# Shaping a nanobody interface against an actinomycete acetyltransferase

The target was an acetyltransferase from Actinomycetes, or possibly one domain of it. Its binding site lay across β-strands and neighbouring loops, mixing aromatic and aliphatic side chains with charged ones.

Target sequence: MSIPERTAENGYEGRRFTSGDVPAGVESPTATYRQDGDLLWGEFAGGHARRGALTGVCAPDGTLDFAYCMVLDTGEIVSGRCHSTPETLADGRVRLHEEWERYGEHAATGVSLLEELPTATATATTATENEHEHEDEDRT

Starting nanobody sequence: QLQLVESGGGLVQAGGSMRLSCAASGSYFINNIGWHRQAPGKQRELVAAISGDRTKYDDSVKGRFTISRDNTKNTVYLQMNSLKVEDTAVYYCARAQSWMNLDYYWGQGTQVTVSS

Folding the sequences together gives this model.
Amino acid sequence: MSIPERTAENGYEGRRFTSGDVPAGVESPTATYRQDGDLLWGEFAGGHARRGALTGVCAPDGTLDFAYCMVLDTGEIVSGRCHSTPETLADGRVRLHEEWERYGEHAATGVSLLEELPTATATATTATENEHEHEDEDRT
Amino acid sequence: QLQLVESGGGLVQAGGSMRLSCAASGSYFINNIGWHRQAPGKQRELVAAISGDRTKYDDSVKGRFTISRDNTKNTVYLQMNSLKVEDTAVYYCARAQSWMNLDYYWGQGTQVTVSS
Repeated sequence: MSIPERTAENGYEGRRFTSGDVPAGVESPTATYRQDGDLLWGEFAGGHARRGALTGVCAPDGTLDFAYCMVLDTGEIVSGRCHSTPETLADGRVRLHEEWERYGEHAATGVSLLEELPTATATATTATENEHEHEDEDRT
Repeated sequence: QLQLVESGGGLVQAGGSMRLSCAASGSYFINNIGWHRQAPGKQRELVAAISGDRTKYDDSVKGRFTISRDNTKNTVYLQMNSLKVEDTAVYYCARAQSWMNLDYYWGQGTQVTVSS
């Protein structure tokens, strides 16, 4: 593989994530992660999350532990915590395996999967916006 | 087009064992899954979860239930041993979209009934 592996130092800085492994057409929140040493923070929005924030720590192995809060389209305020374990994909993007706990009136626990959004070299994505006739696929 | 399909439920006597299966349809890779259950009149609750190499169990099932994944069959299993009458519920496999919202992709569920 010719794509360089990113360094471990500040390896989450500026990286963007969305729900992994979801059906096409499902709107999902997007998070932007920031990092300075072992400090991790970020912002997210989309889907039913009007605005959200997270803050926590990044372990040397890239494992994350953070608290988050968000306001939903309904006006509800939700907070929780998450533990994320990274997996590096073949193209260098990161997939996060997440175990989370939500507090308060909607208390719950669960698992989810986040995947890094592709970098800005996706020229084919721009061309796809002009292919309206292929609601099911692109077309030649 | 993600569909999660549970199977393996049924009637079992207390103290018995049962294995539930959760299979994903289509080309969806089943990488992290929670097993939830809902007894009559109760809220759904997470009882076991697997994500990557990690597993998690509710205290009420620790030592009795084991969650596992077979990636070659794109299937997650819940092995339930030493079953109790209070384990009677509809069992659902599910995956959350993310912690950033409240939505899950649910299967249709499989009934587990434990008779005394």

All structures and binding effects described here were predicted by computer, not measured. Each step made one swap in the working design, the best variant so far, and only improvements were carried forward. Residues are numbered sequentially along each chain.

## The CDR1 and CDR2 loops

Step 1 changed the binder's tyrosine 28 to isoleucine, and the variant was predicted to bind about as well as the working design. This CDR1 tyrosine had only grazed the target's Asp21, and isoleucine found no steady partner, so little seemed to be at stake.

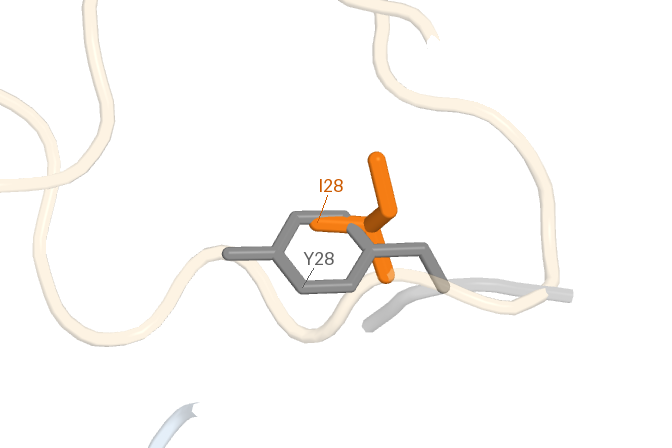
Tyrosine 28 to isoleucine, with the old binder laid onto the new pose, the old side chain gray and the new one orange; target residues, blue in close-ups, are too distant to appear here. Only one of the repeated predictions is pictured each time, with dashes for its possible hydrogen bonds; the description keeps to bonds found in a majority of the models.

Step 2 swapped serine 51 to phenylalanine in CDR2, which raised affinity greatly in silico. Serine had scarcely reached the target's His97 and Ser112, whereas the ring lay against His97, Glu98, Glu99, Val111 and Leu113. A broad, flat side chain probably buried strand surface that serine left uncovered. Phe51 joined the working design.

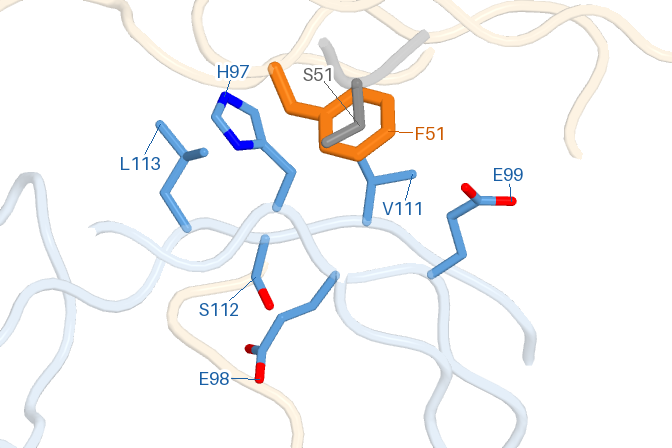
Serine 51 to phenylalanine, with target residues His97, Glu98, Glu99, Val111, Ser112 and Leu113.

Step 3, alanine 49 to glycine, seemed to hurt predicted binding badly. The alanine methyl had rested on the target's Val111, which glycine hardly reached. Losing this small hydrophobic contact, perhaps along with some backbone rigidity in CDR2, could account for the cost.

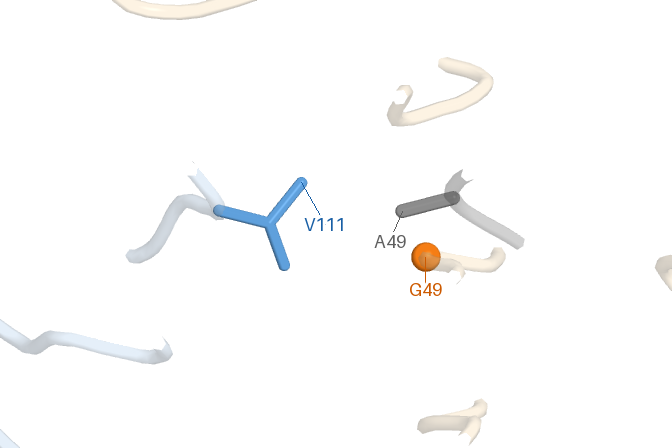
Alanine 49 to glycine, beside the target's Val111.

## CDR3 and the target's loops

Step 4 changed arginine 95 to glycine, giving a variant expected to bind far more weakly than the working design. Arginine had donated a hydrogen bond to the backbone of the target's Asp21, while glycine made no lasting contact. The long side chain apparently tethered the base of CDR3 to this loop.

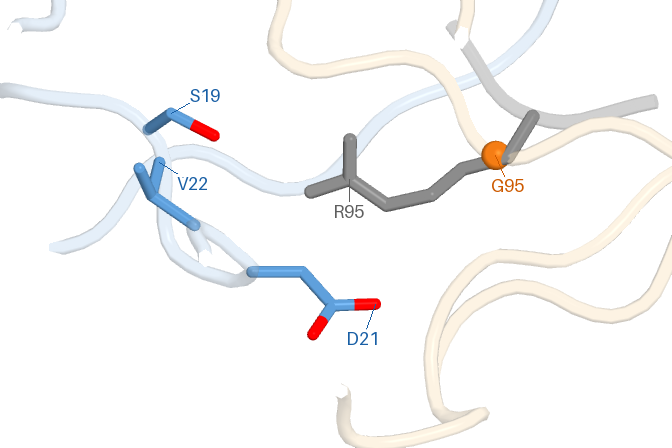
Arginine 95 to glycine, with target residues Ser19, Asp21 and Val22.

In step 5, glutamine 97 to aspartate left computed affinity essentially unaltered, so glutamine stayed. Aspartate gave up contact with the target's Ser28 but still touched Val22 and bonded to Ser19 through its own backbone. The retained contacts seemed sufficient.

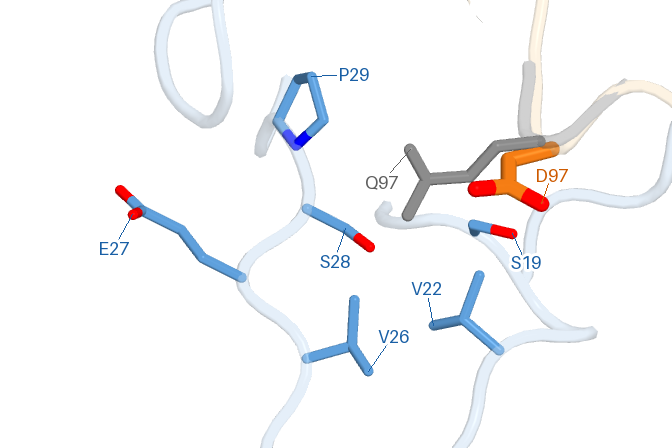
Glutamine 97 to aspartate, near the target's Ser19, Val22 and Ser28.

Step 6, asparagine 101 to lysine, appeared to help in the model. Both residues made a backbone hydrogen bond to the target's Arg102, but lysine also lay along Pro29 and Gly47 and bonded to the backbone of Glu27. Its length probably brought those loops within reach. Nearby, the backbone of the binder's Trp99 gained a hydrogen bond to the target's Tyr68. Lys101 was kept.

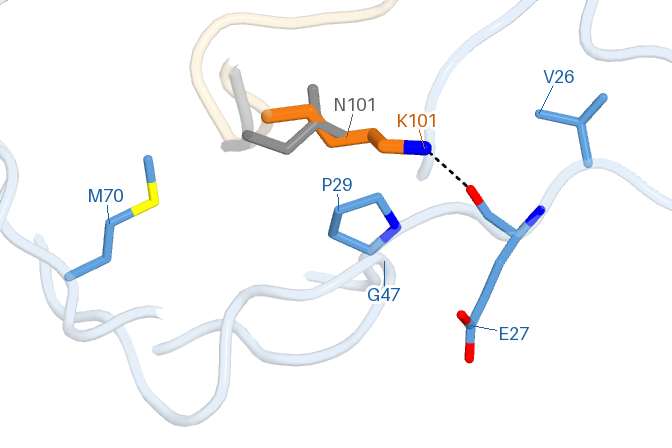
Asparagine 101 to lysine, near the target's Glu27, Pro29 and Gly47.

Step 7 changed glutamine 97 to glycine, and much weaker binding was predicted. In the current working design, glutamine hydrogen-bonded to the target's Ser19, Ser28 and Glu27 backbone and touched Val22. Glycine merely brushed Trp100, Val111 and Ser112, and the binder's Lys101 lost its hold on Glu27 and Gly47. Since aspartate had been tolerated earlier, the position seemed to need a side chain that met the loops, though not necessarily glutamine.

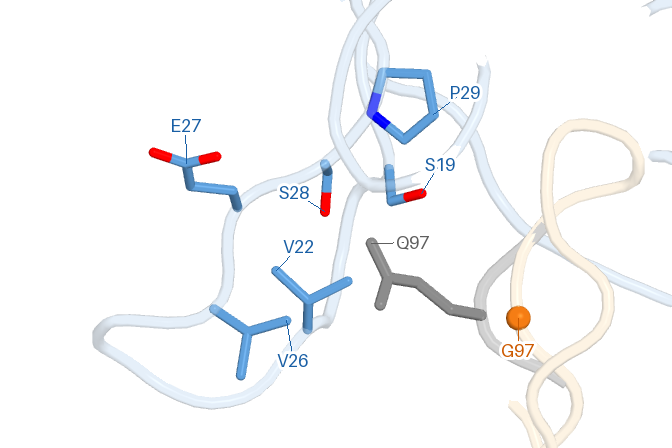
Glutamine 97 to glycine, near the target's Ser19, Val22, Glu27 and Ser28.

## CDR3 and the target's strands

Step 8, serine 98 to alanine, sharply lowered affinity in silico. Both residues only skimmed the target's Ser19, Trp100, Ser112 and Leu114, so direct contacts did not explain the result. Elsewhere, the binder's Asn32 lost a hydrogen bond to the target's Val111 backbone, and Ala96 moved from the target's Trp100 to Val111. The hydroxyl may have helped to hold CDR3 in shape.

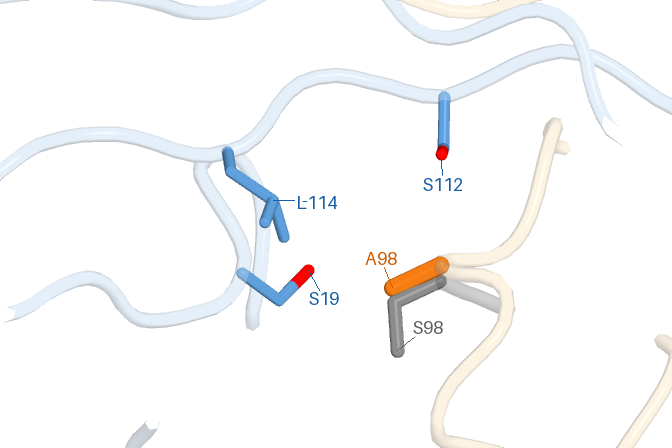
Serine 98 to alanine, with target residues Ser19, Ser112 and Leu114.

In step 9, leucine 102 to phenylalanine seemed to do serious harm to modelled binding. Leucine had nestled among the target's Leu72, Val78, Arg102 and His106. The ring traded Val78 for Met70, and the nanobody shifted, pulling its Ala49 off the target's Val111 and its Phe51 off His97 and Glu98. The recess probably could not accept a ring in the original pose.

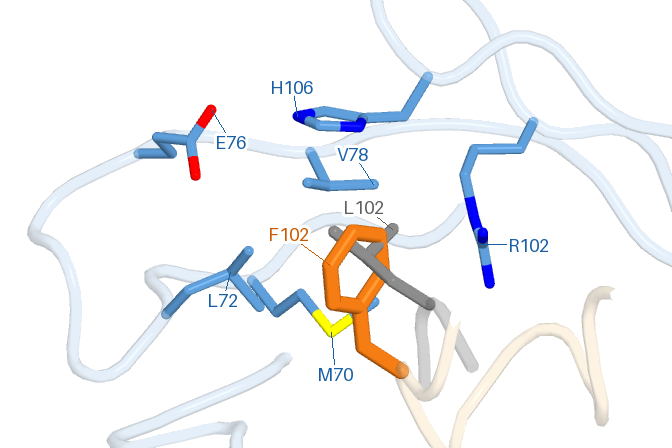
Leucine 102 to phenylalanine, among the target's Met70, Leu72, Val78, Arg102 and His106.

Step 10 changed leucine 102 to tyrosine, and this variant too was expected to bind far more weakly than the working design. Tyrosine reached the target's Met70 but lost Val78 and His106, and the pose shifted with the same CDR2 losses. Together, the two swaps pointed to aromatic bulk as the difficulty.

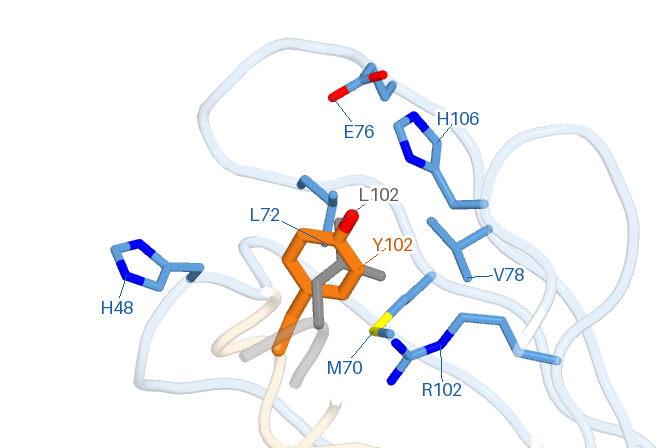
Leucine 102 to tyrosine, among the target's Met70, Leu72, Val78, Arg102 and His106.

Step 11, tyrosine 104 to phenylalanine, raised computed affinity. Removing the hydroxyl cost a hydrogen bond to the target's Thr109 backbone, but the ring stayed on Trp100 and added Ala108. The binder's framework residue Leu46 now met Thr109, and the backbone of its Leu102 bonded to the target's Arg102. A closer fit apparently outweighed the lost bond, and Phe104 was carried forward.

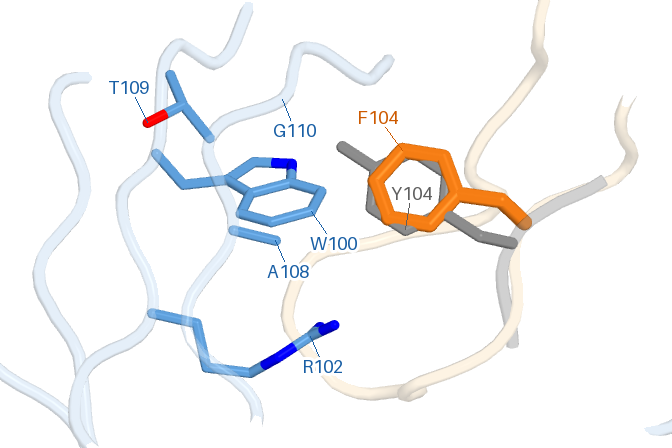
Tyrosine 104 to phenylalanine, near the target's Trp100, Arg102, Ala108 and Thr109.

## Around the strand bearing the target's Trp100

Step 12, phenylalanine 51 to methionine, appeared very damaging in the model. Of the target patch that the ring had covered, from His97 across to Leu113, methionine retained only Val111. Hydrophobic character alone seemed a poor substitute for a flat aromatic face.

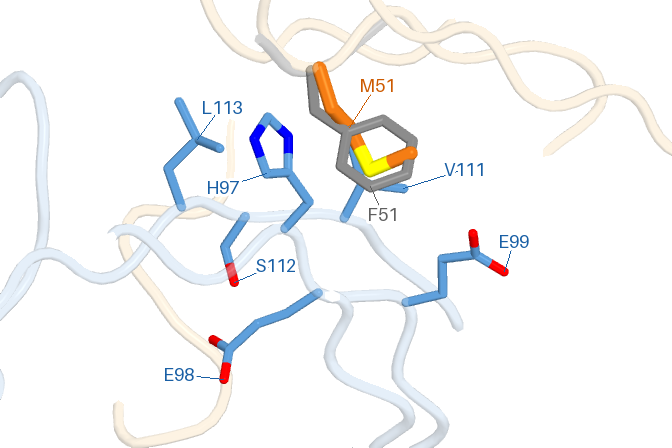
Phenylalanine 51 to methionine, near the target's His97, Glu98, Glu99, Val111 and Leu113.

Step 13 swapped alanine 96 to lysine, and the variant was predicted to bind much more weakly. Lysine kept alanine's contact with the target's Trp100 but placed a positive charge near its Arg102. The binder's Leu46 and Leu102 also came away from Thr109 and Val78, respectively. Repulsion and crowding may both have contributed.

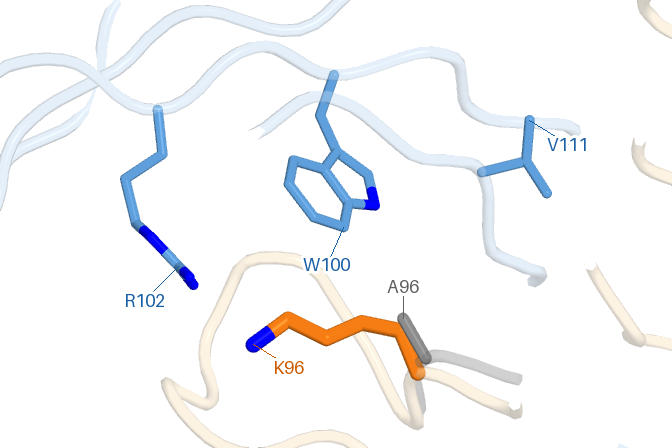
Alanine 96 to lysine, with target residues Trp100, Arg102 and Val111.

## The flank and tip of CDR3

In step 14, tyrosine 105 to phenylalanine made no appreciable difference to affinity in silico, and tyrosine stayed. Neither residue held a steady target contact. The same chemical change had mattered at position 104, presumably because that ring lay in the interface.

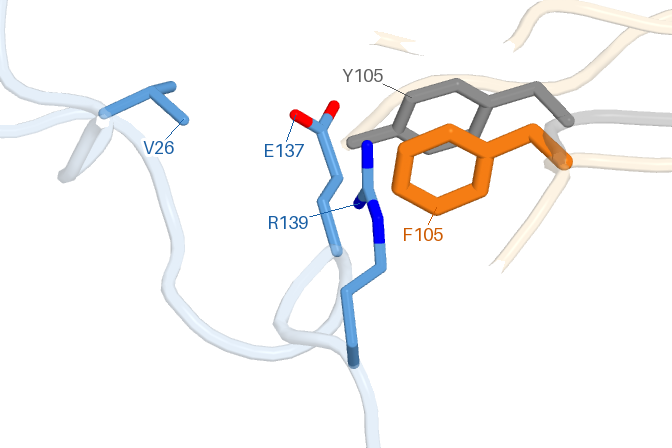
Tyrosine 105 to phenylalanine, with target residues Val26, Glu137 and Arg139.

Step 15, methionine 100 to glutamine, seemed to hurt predicted binding severely. Methionine had fitted against the target's Pro29, Phe44 and Leu114. Glutamine lost Leu114, and the binder's Gln97 lost its backbone bond to Ser19. Although similar in length, a polar side chain was probably ill suited to this greasy patch.

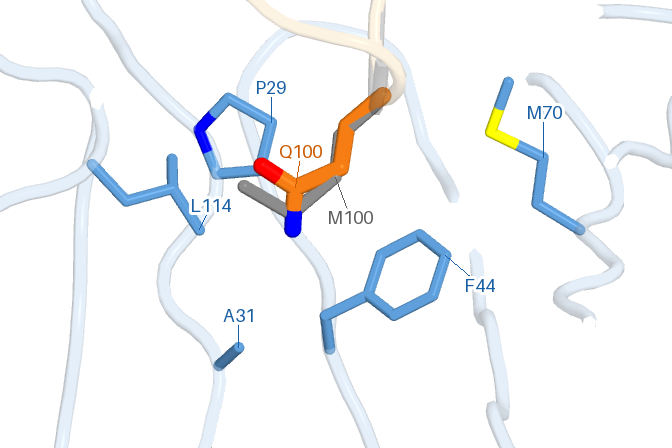
Methionine 100 to glutamine, near the target's Pro29, Phe44 and Leu114.

## The CDR2 face

Step 16 changed lysine 56 to aspartate, giving a variant expected to bind more weakly than the working design. Lysine had formed a salt bridge with the target's Glu99. Aspartate remained beside that glutamate, so attraction presumably became repulsion, which new hydrogen bonds from the binder's Asn32 did not offset.

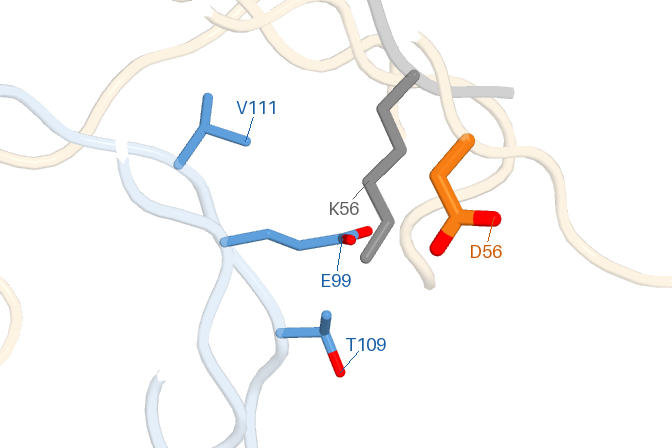
Lysine 56 to aspartate, with target residues Glu99, Thr109 and Val111.

Step 17, phenylalanine 51 to serine, greatly lowered computed affinity. Serine hydrogen-bonded to the target's His97 but gave up the ring's broad contact with the strands. This mirrored step 2 and suggested that covering surface mattered more here than polar bonding.

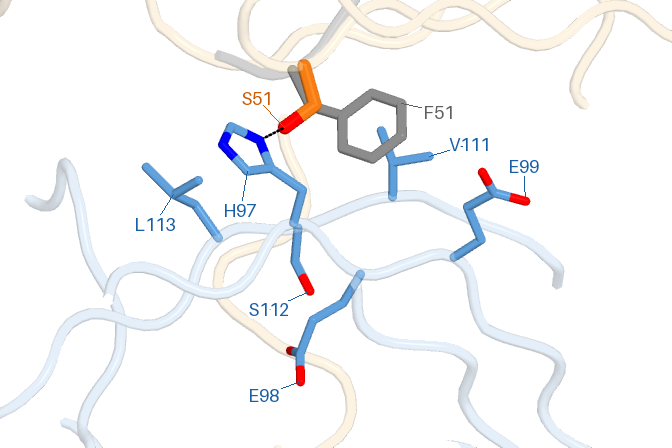
Phenylalanine 51 to serine, near the target's His97, Glu98, Glu99, Val111 and Leu113.

## The whole interface

The best design of the series came from step 11 and combined Phe51, Lys101 and Phe104. It was predicted to bind far better than the start, with a confidently modelled interface.

Final nanobody sequence: QLQLVESGGGLVQAGGSMRLSCAASGSYFINNIGWHRQAPGKQRELVAAIFGDRTKYDDSVKGRFTISRDNTKNTVYLQMNSLKVEDTAVYYCARAQSWMKLDFYWGQGTQVTVSS

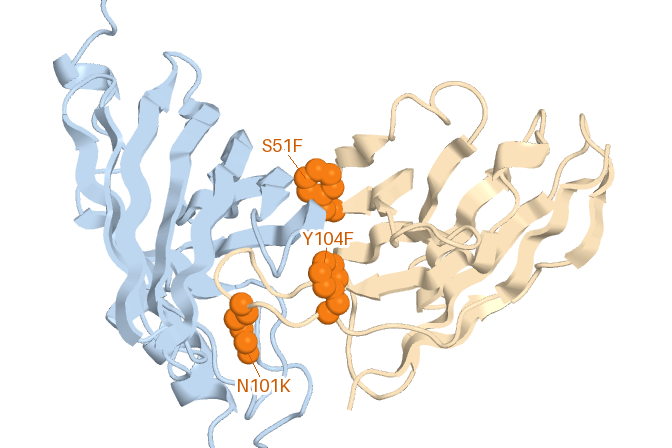
The final complex, with the target pale blue, the binder pale orange and the side chains that differ from the start as orange spheres.

The predictions favored a binder with a hydrophobic CDR3 core. Its Trp99, never varied, sat among the target's Phe44, Leu54, Phe66, Tyr68, Trp100 and Leu114 and hydrogen-bonded to Glu98. Around it, the preferred binder residues were a small alanine at 96, nonpolar methionine at 100, branched leucine at 102 and phenylalanine at 104. The target's loops were best met by the long polar side chains of Arg95 and Lys101, with glutamine or aspartate at 97, while Ser98 seemed to need its hydroxyl. In CDR2, the predictions favored a methyl at 49, an aromatic ring at 51 and a positive charge at 56.

The swaps at binder positions 28 and 105 mattered little. The changes to avoid, according to the model, were glycine at 49, 95 or 97, serine or methionine at 51, alanine at 98, a polar amide at 100, aromatic rings at 102, and like charges beside the target's Glu99 or Arg102.